# Side-chain replacements in a minibinder against ribonuclease VapC

The target is ribonuclease VapC from Alphaproteobacteria, possibly a single domain of it: MIVDASVALQWLVQEDGSDAALALLDEGPLTAPDLIFPEVANGLWKKVQRGELQRLPDTLGRLGSILDRIEPTAPCLERATAIAVELRHSAYDCFYLALAEVMDDVVVTSDRKLLRRCADTAFAARLRTLGATA

The starting design is a 93-residue minibinder: SEELIEEFLERLKKALKKPEDDEEAKKEMKKIGEEAVEELGDDIDKFEKKAVELMKEYREENRKKLKRLLKFVLNLDKLADEFFKKKKEEAKQ

Backbone model:
Amino acid sequence: MIVDASVALQWLVQEDGSDAALALLDEGPLTAPDLIFPEVANGLWKKVQRGELQRLPDTLGRLGSILDRIEPTAPCLERATAIAVELRHSAYDCFYLALAEVMDDVVVTSDRKLLRRCADTAFAARLRTLGATA
Amino acid sequence: SEELIEEFLERLKKALKKPEDDEEAKKEMKKIGEEAVEELGDDIDKFEKKAVELMKEYREENRKKLKRLLKFVLNLDKLADEFFKKKKEEAKQ
Repeated sequence: MIVDASVALQWLVQEDGSDAALALLDEGPLTAPDLIFPEVANGLWKKVQRGELQRLPDTLGRLGSILDRIEPTAPCLERATAIAVELRHSAYDCFYLALAEVMDDVVVTSDRKLLRRCADTAFAARLRTLGATA
Repeated sequence: SEELIEEFLERLKKALKKPEDDEEAKKEMKKIGEEAVEELGDDIDKFEKKAVELMKEYREENRKKLKRLLKFVLNLDKLADEFFKKKKEEAKQ
């Protein structure tokens, strides 16, 4: 399965979704595009800005221990762009959808905007809400 | 100290050898986290780094230990954040 930054942050900062994110370790290989790293960095920066996080975790070491595969984004560029135009949605999120198509897999996410945007489209089958049993 | 970090790390490794549902091991892991934050202070980041290195070892060999150790590290982060937040507020006066 593919995970996005919303899920990865649950492995880096103890929050309400952390138990559900921990449970993914039992479900098999975890994949992410390398885009996940700048997205995680931005998420952690926001938590510090809000006073929710006092110190930064060892992010690369921790994610490197959890993720089984890191995939390059470049092969997904044209398809992710096409999806973004079709959905009228951020291209960053559409790289995850493009990767899911290539791998014939699903993206596990807690991003409600992404889930809502895809709900009435063919892409709904490529998404799974964090904490939902398949 | 380095010696104190190694003592906490050895206690953690010993607890992780026990089954996940071992109540004494659960109690010991909780105690390790609380004591490490209190006794190591600024050195807690060094202890955490060694625990994350141990996660890499368990990732290949035993995913159950990986999950238990990640849960331990998440809780350690929370305890450390609370500890440093309190110290920062006390220093404001």

The site on the target combines nonpolar side chains, including Trp11, Leu12, Leu22, Leu25 and Ile66, with charged ones, including Arg55, Arg62, Asp26 and Asp68. The binder meets it with its third and fourth helices. All structures and changes in binding described here are computed predictions, not measurements. Each step makes one replacement in the best design so far and is compared with that design.

## Ile5Val

Ile5, in the binder's first helix, has no steady contact with the target. Is the Ile5Val variant predicted to bind more strongly or more weakly than the starting design?

Neither; predicted binding is about the same. Valine makes no steady contact either, so the lost methyl group probably matters little to the interface. The starting design stays.

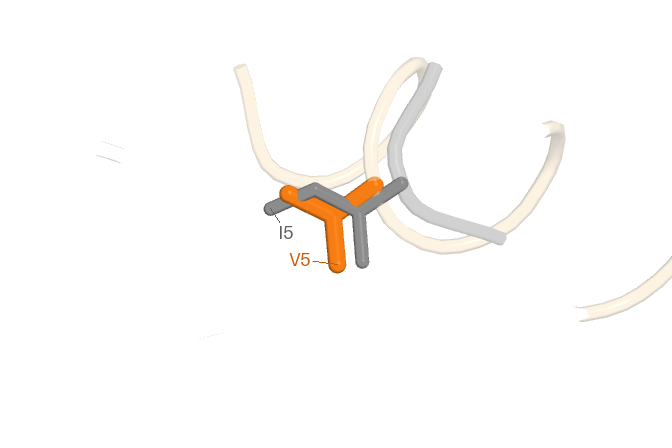
Ile5Val, with the old side chain gray and the new one orange; target residues, blue in these close-ups, are too distant to be drawn here. Here and below, any dashes link polar atoms that lie close in one sampled model; the text goes by what most predictions agree on, which may be fewer bonds.

## Leu70Gln

Leu70, in the binder's fourth helix, nestles among the target's Trp11, Leu22, Leu25, Arg62 and Ile66. Is Leu70Gln good or bad for predicted binding?

Very bad, and it is dropped. The variant cannot be placed on the target with confidence, so its contacts are unknown. A polar amide would probably be costly to bury among these mostly nonpolar neighbors.

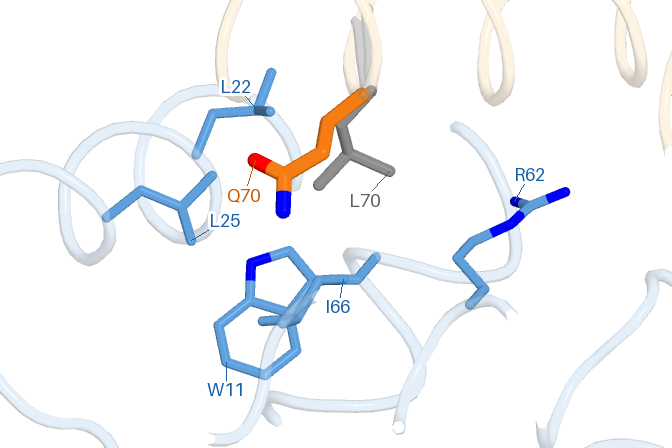
Leu70Gln laid onto the earlier design's pose, with the target's Trp11, Leu22, Leu25, Arg62 and Ile66.

## Asp45His

Asp45, in the binder's third helix, forms a salt bridge with the target's Arg55. Is the Asp45His variant worth synthesizing if the goal is tighter binding?

Yes, likely worth it: predicted binding improves, and this becomes the best design so far. Histidine only grazes Arg55, but the binder's Glu48 gains a hydrogen bond to the backbone of target Asp58, and the binder's Val52 now rests against that aspartate. Giving up the salt bridge may let the helix settle more favorably.

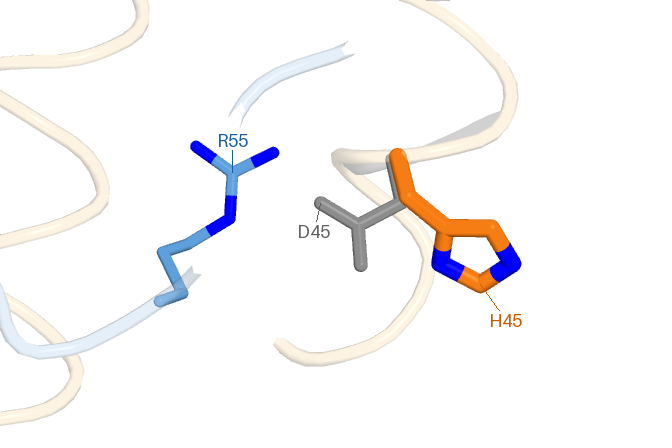
Asp45His beside the target's Arg55.

## Lys67Phe

The binder's Lys67, in the fourth helix, lies against target Leu22 and pairs with target Asp26. Should Lys67Phe give a stronger or a weaker binder than the best design so far?

A weaker one, by prediction, so lysine stays. Phenylalanine touches the target's Leu22 and Leu25, but the salt bridge goes, as does the hydrogen bond from binder Glu48 to target Asp58. The rigid ring may fit poorly enough to shift the binder.

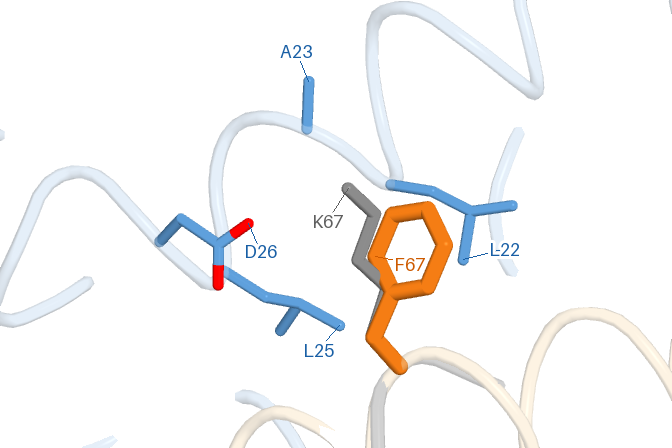
Lys67Phe with the target's Leu22, Ala23, Leu25 and Asp26.

## Glu23Lys

Glu23, in the binder's second helix, makes no lasting contact with the target. Is Glu23Lys expected to be good or bad for binding?

Neither good nor bad in the prediction, and it is not kept. Lysine also stays clear of the target, which probably explains why reversing the charge does so little.

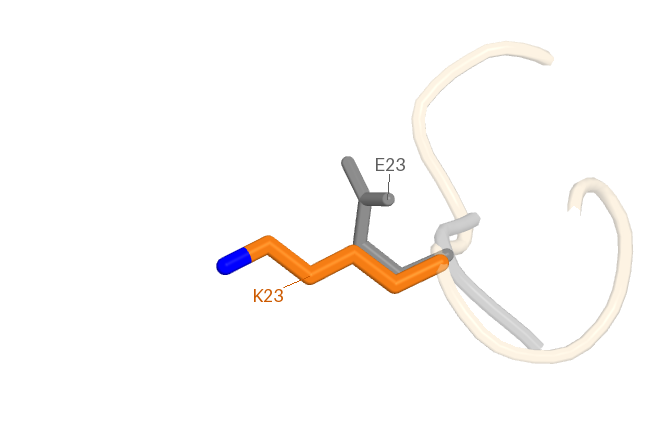
Glu23Lys, with no target residue near enough to be drawn.

## Asp77Glu

Asp77, in the binder's fourth helix, forms salt bridges with the target's Arg55 and Arg62. Does the Asp77Glu variant merit synthesis as a tighter binder?

No, it is predicted to bind worse and is set aside. Glutamate keeps the bridge to Arg62 and touches target Pro57, but loses Arg55. Binder Lys71 gains a bridge to target Asp19, while binder Glu48 and Val52 lose their hold on target Asp58, and Val52 also leaves Arg62. The longer side chain may crowd this corner.

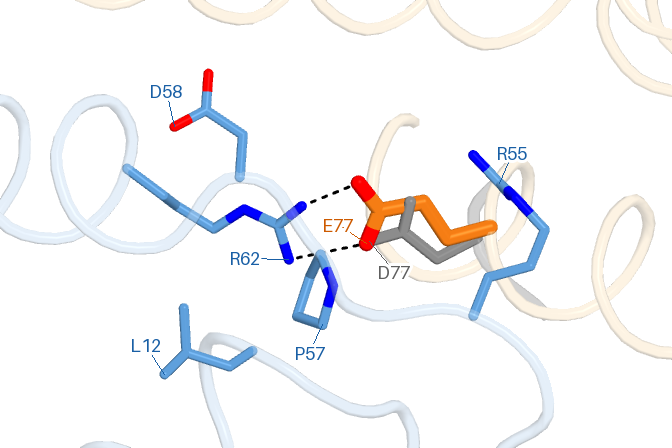
Asp77Glu with the target's Leu12, Arg55, Pro57, Asp58 and Arg62.

## Lys78Ser

Lys78, in the binder's fourth helix, leans on the target's Gln14. Which better describes the Lys78Ser variant in prediction: a stronger binder or a weaker one?

Neither; modelled binding is equivalent, and lysine stays. The shorter serine scarcely reaches Gln14, suggesting that this contact contributes little.

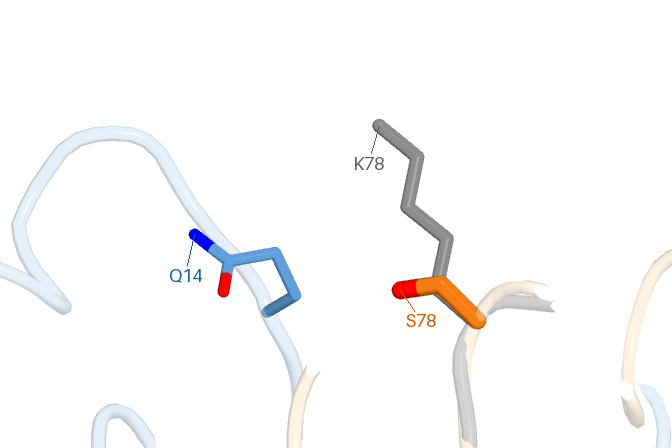
Lys78Ser beside the target's Gln14.

## Leu74Gln

The binder's Leu74, in the fourth helix, sits against the target's Trp11, Leu12, Val13, Gln14 and Leu22. Good or bad for computed binding: Leu74Gln?

Bad by a wide margin, so leucine stays. No reliable bound arrangement emerges for the variant. As at binder position 70, a largely nonpolar patch probably cannot make up for the water that glutamine must shed.

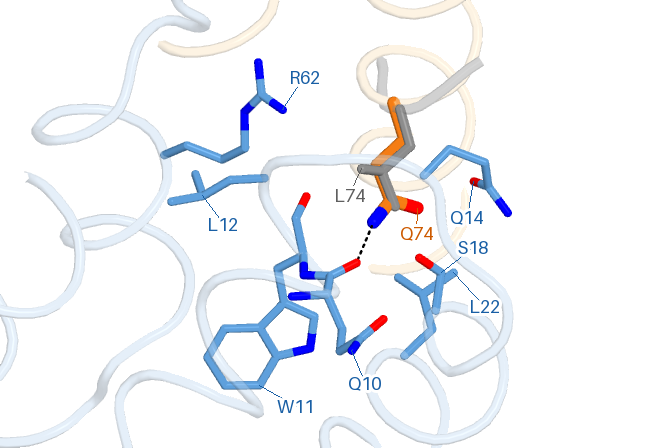
Leu74Gln with the target's Gln10, Trp11, Leu12, Gln14, Ser18, Leu22 and Arg62.

## Glu48Trp

Glu48, in the binder's third helix, bridges to the target's Arg55 and Arg62 and hydrogen-bonds to the backbone of its Asp58. For tighter binding, is Glu48Trp worth making?

No, predicted binding is far worse, and it is discarded. Tryptophan rests on target Pro57 and replaces none of those polar links. Binder Val52 also loses target Arg62, and binder Asp77 and Ala80 lose target Arg55. Both the missing charge and the added bulk may be responsible.

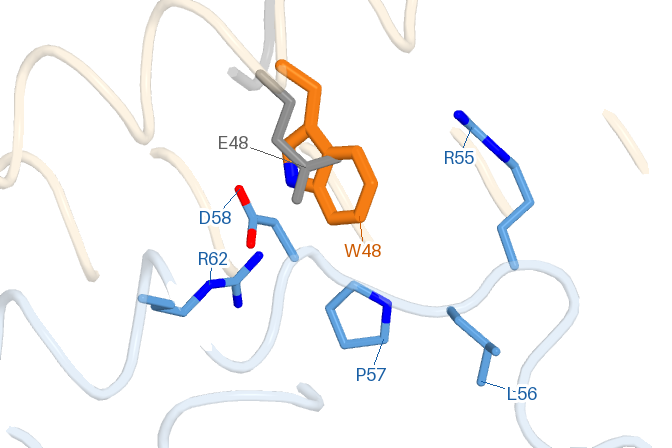
Glu48Trp with the target's Arg55, Leu56, Pro57, Asp58 and Arg62.

## Lys88Asn

Lys88, late in the binder's fourth helix, just brushes the target's Gln54. Is the Lys88Asn variant expected to bind more or less strongly than the best design so far?

Neither; the prediction hardly moves, and it is not kept. Asparagine touches Gln54 just as lightly, so this position appears peripheral.

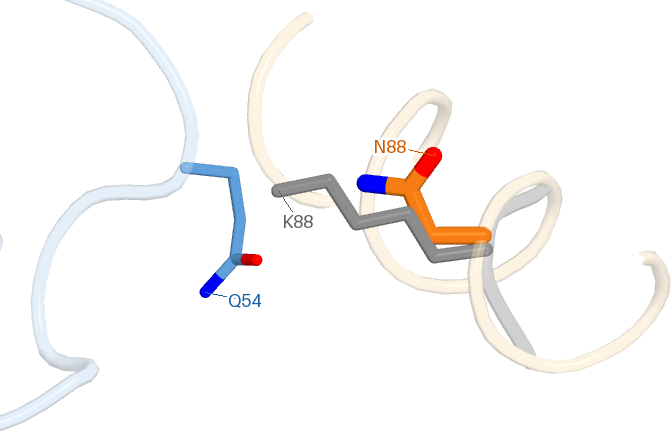
Lys88Asn beside the target's Gln54.

## Leu66Arg

The binder's Leu66, in the fourth helix, rests on the target's Leu25. Is Leu66Arg good or bad for modelled binding?

Bad, so leucine stays. Arginine still touches Leu25, hydrogen-bonds to the backbone of target Ile66 and pairs with target Asp68. The third helix gains contacts with target Gly64 and Ser65, but binder Glu48 and Val52 lose target Asp58, and binder Met55 loses target Arg62. The new polar links seem not to repay this rearrangement or the loss of a nonpolar side chain.

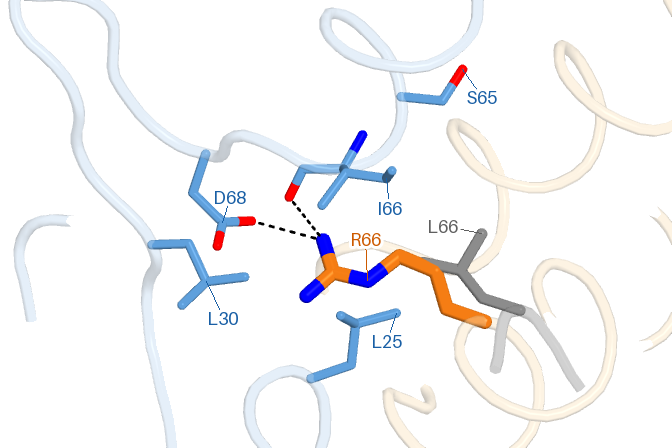
Leu66Arg with the target's Leu25, Leu30, Ser65, Ile66 and Asp68.

## Leu70Ile

The binder's Leu70 is surrounded by the target's Trp11, Leu22, Leu25, Arg62 and Ile66. Would the Leu70Ile variant be worth synthesizing in search of tighter binding?

Probably not; predicted binding looks unchanged, and leucine stays. Isoleucine retains only Leu22 and Ile66. Binder Lys71 gains a salt bridge to target Asp19, and binder Val52 loses target Arg62. Set beside the glutamine result, this suggests that nonpolar character matters more here than exact shape.

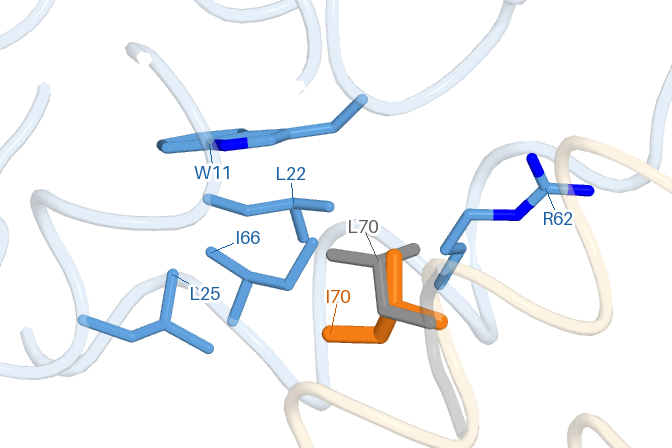
Leu70Ile with the target's Trp11, Leu22, Leu25, Arg62 and Ile66.

## Asn62Ser

The binder's Asn62, in the loop between its third and fourth helices, has no steady target contact. Does Asn62Ser make for a stronger or a weaker predicted binder?

A stronger one in the prediction, and it is carried forward with Asp45His. Serine has no steady contact either, and neighboring binder Arg63 loses a hydrogen bond to the backbone of target Leu25. The contacts do not explain the gain.

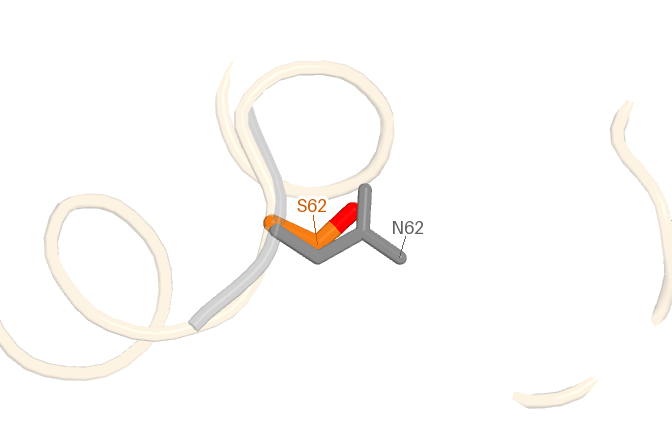
Asn62Ser, with no target residue close enough to appear.

## Leu66Asn

The binder's Leu66 lies against the target's Leu25. Good or bad for predicted binding: Leu66Asn?

Very bad, and it is dropped. Asparagine loses Leu25 and only skims target Ser65. Arginine, whose long stem still reached Leu25, did less harm, so nonpolar contact with that leucine probably matters.

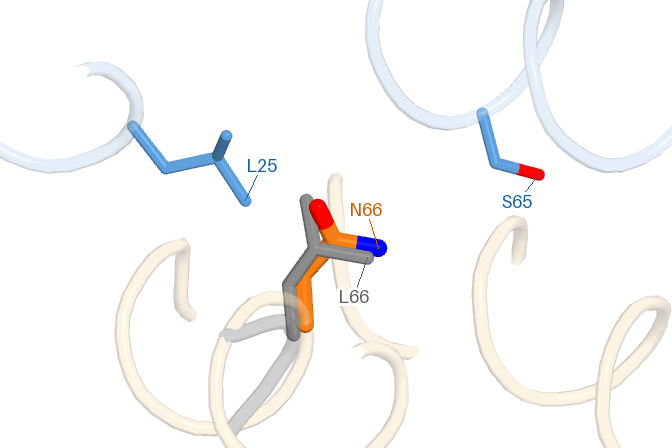
Leu66Asn with the target's Leu25 and Ser65.

## Met55Leu

The binder's Met55, in the third helix, fits against the target's Arg62, Ser65 and Ile66. Is Met55Leu worth synthesizing if tighter binding is the aim?

No, it is expected to bind worse, and methionine stays. Leucine keeps Arg62 and Ser65 but misses Ile66. Binder Lys67 and Lys71 gain target Leu25 and Asp19, respectively, yet binder Glu48 loses its bridge to target Arg62, and binder Asp77 and Ala80 lose target Arg55. Methionine's longer, flexible chain may fit where a branched one cannot.

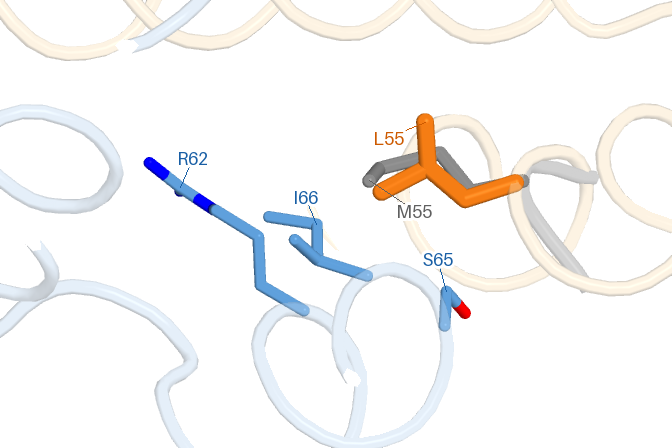
Met55Leu with the target's Arg62, Ser65 and Ile66.

## Lys67Ile

The binder's Lys67 touches target Leu22 and forms a salt bridge with target Asp26. Is the Lys67Ile variant predicted to be stronger or weaker than the best design so far?

Neither; computed binding is equivalent, and lysine stays. Isoleucine trades both contacts for target Leu25, and binder Arg59 gains packing against target Asp68. The salt bridge thus seems replaceable, which points to size or shape as phenylalanine's problem.

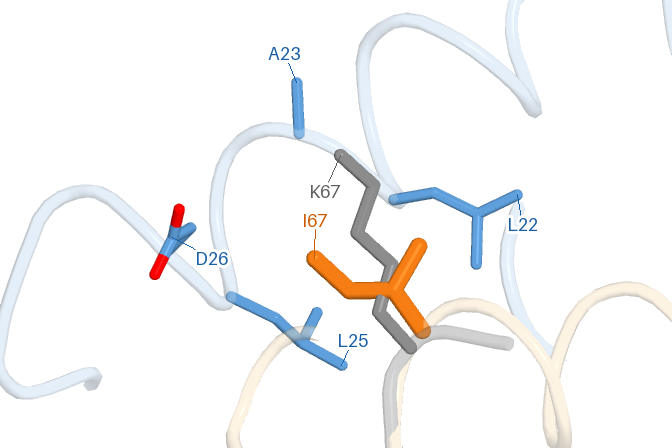
Lys67Ile with the target's Leu22, Ala23, Leu25 and Asp26.

## Asp77Gly

The binder's Asp77 pairs with the target's Arg55 and Arg62. Is Asp77Gly good or bad for predicted binding?

Good, and it is kept. Glycine gives up both salt bridges and makes only glancing contact with Arg55, while binder Glu48 still pairs with both arginines. Since the longer glutamate fared worse, this position may need room more than charge.

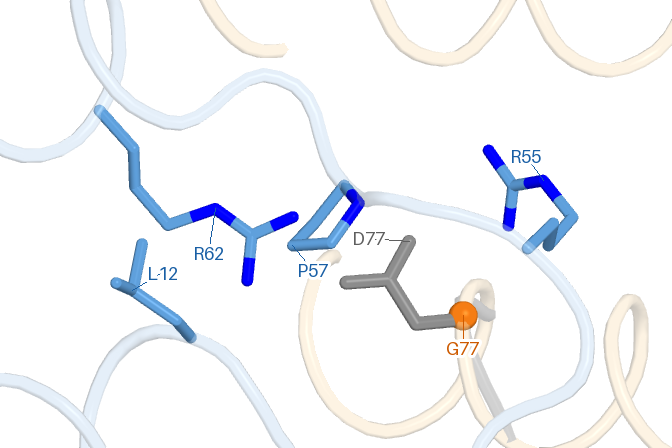
Asp77Gly with the target's Leu12, Arg55, Pro57 and Arg62.

## The resulting design

The best design overall carries Asp45His + Asn62Ser + Asp77Gly. It is predicted to bind far better than the starting design, and its interface is modelled with confidence.

Its sequence is: SEELIEEFLERLKKALKKPEDDEEAKKEMKKIGEEAVEELGDDIHKFEKKAVELMKEYREESRKKLKRLLKFVLNLGKLADEFFKKKKEEAKQ

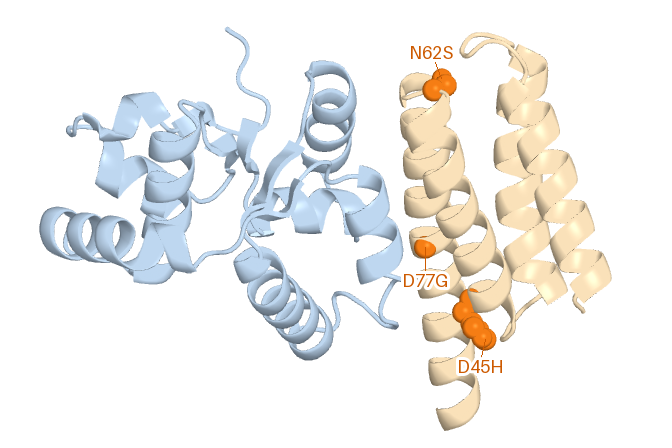
The whole final complex, with the target pale blue, the binder pale orange and the side chains that differ from the start as orange spheres.

## What this target wants from a binder

The predictions favor nonpolar side chains at binder positions 66, 70 and 74, covering the target's patch around Trp11, Leu22 and Leu25. Leucine suits all three, and isoleucine is tolerated at 70. Methionine is preferred to leucine at binder position 55, where it reaches target Ile66.

Facing the target's Arg55 and Arg62, the predictions favor keeping binder Glu48, with histidine at 45 and glycine at 77 in place of further acids. Serine is favored at binder position 62, for reasons that remain unclear. Binder Arg59 and Arg63 pair with target Asp68, and binder Asp81 hydrogen-bonds to the backbone of target Gln54 and Arg55, though none of these was varied. Binder positions 5, 23, 78 and 88 tolerate the replacements tried.

The predictions argue against polar side chains on the nonpolar patch, tryptophan at binder position 48, phenylalanine at 67 and glutamate at 77. They also give no reason to add salt bridges for their own sake, since removing one can improve predicted binding.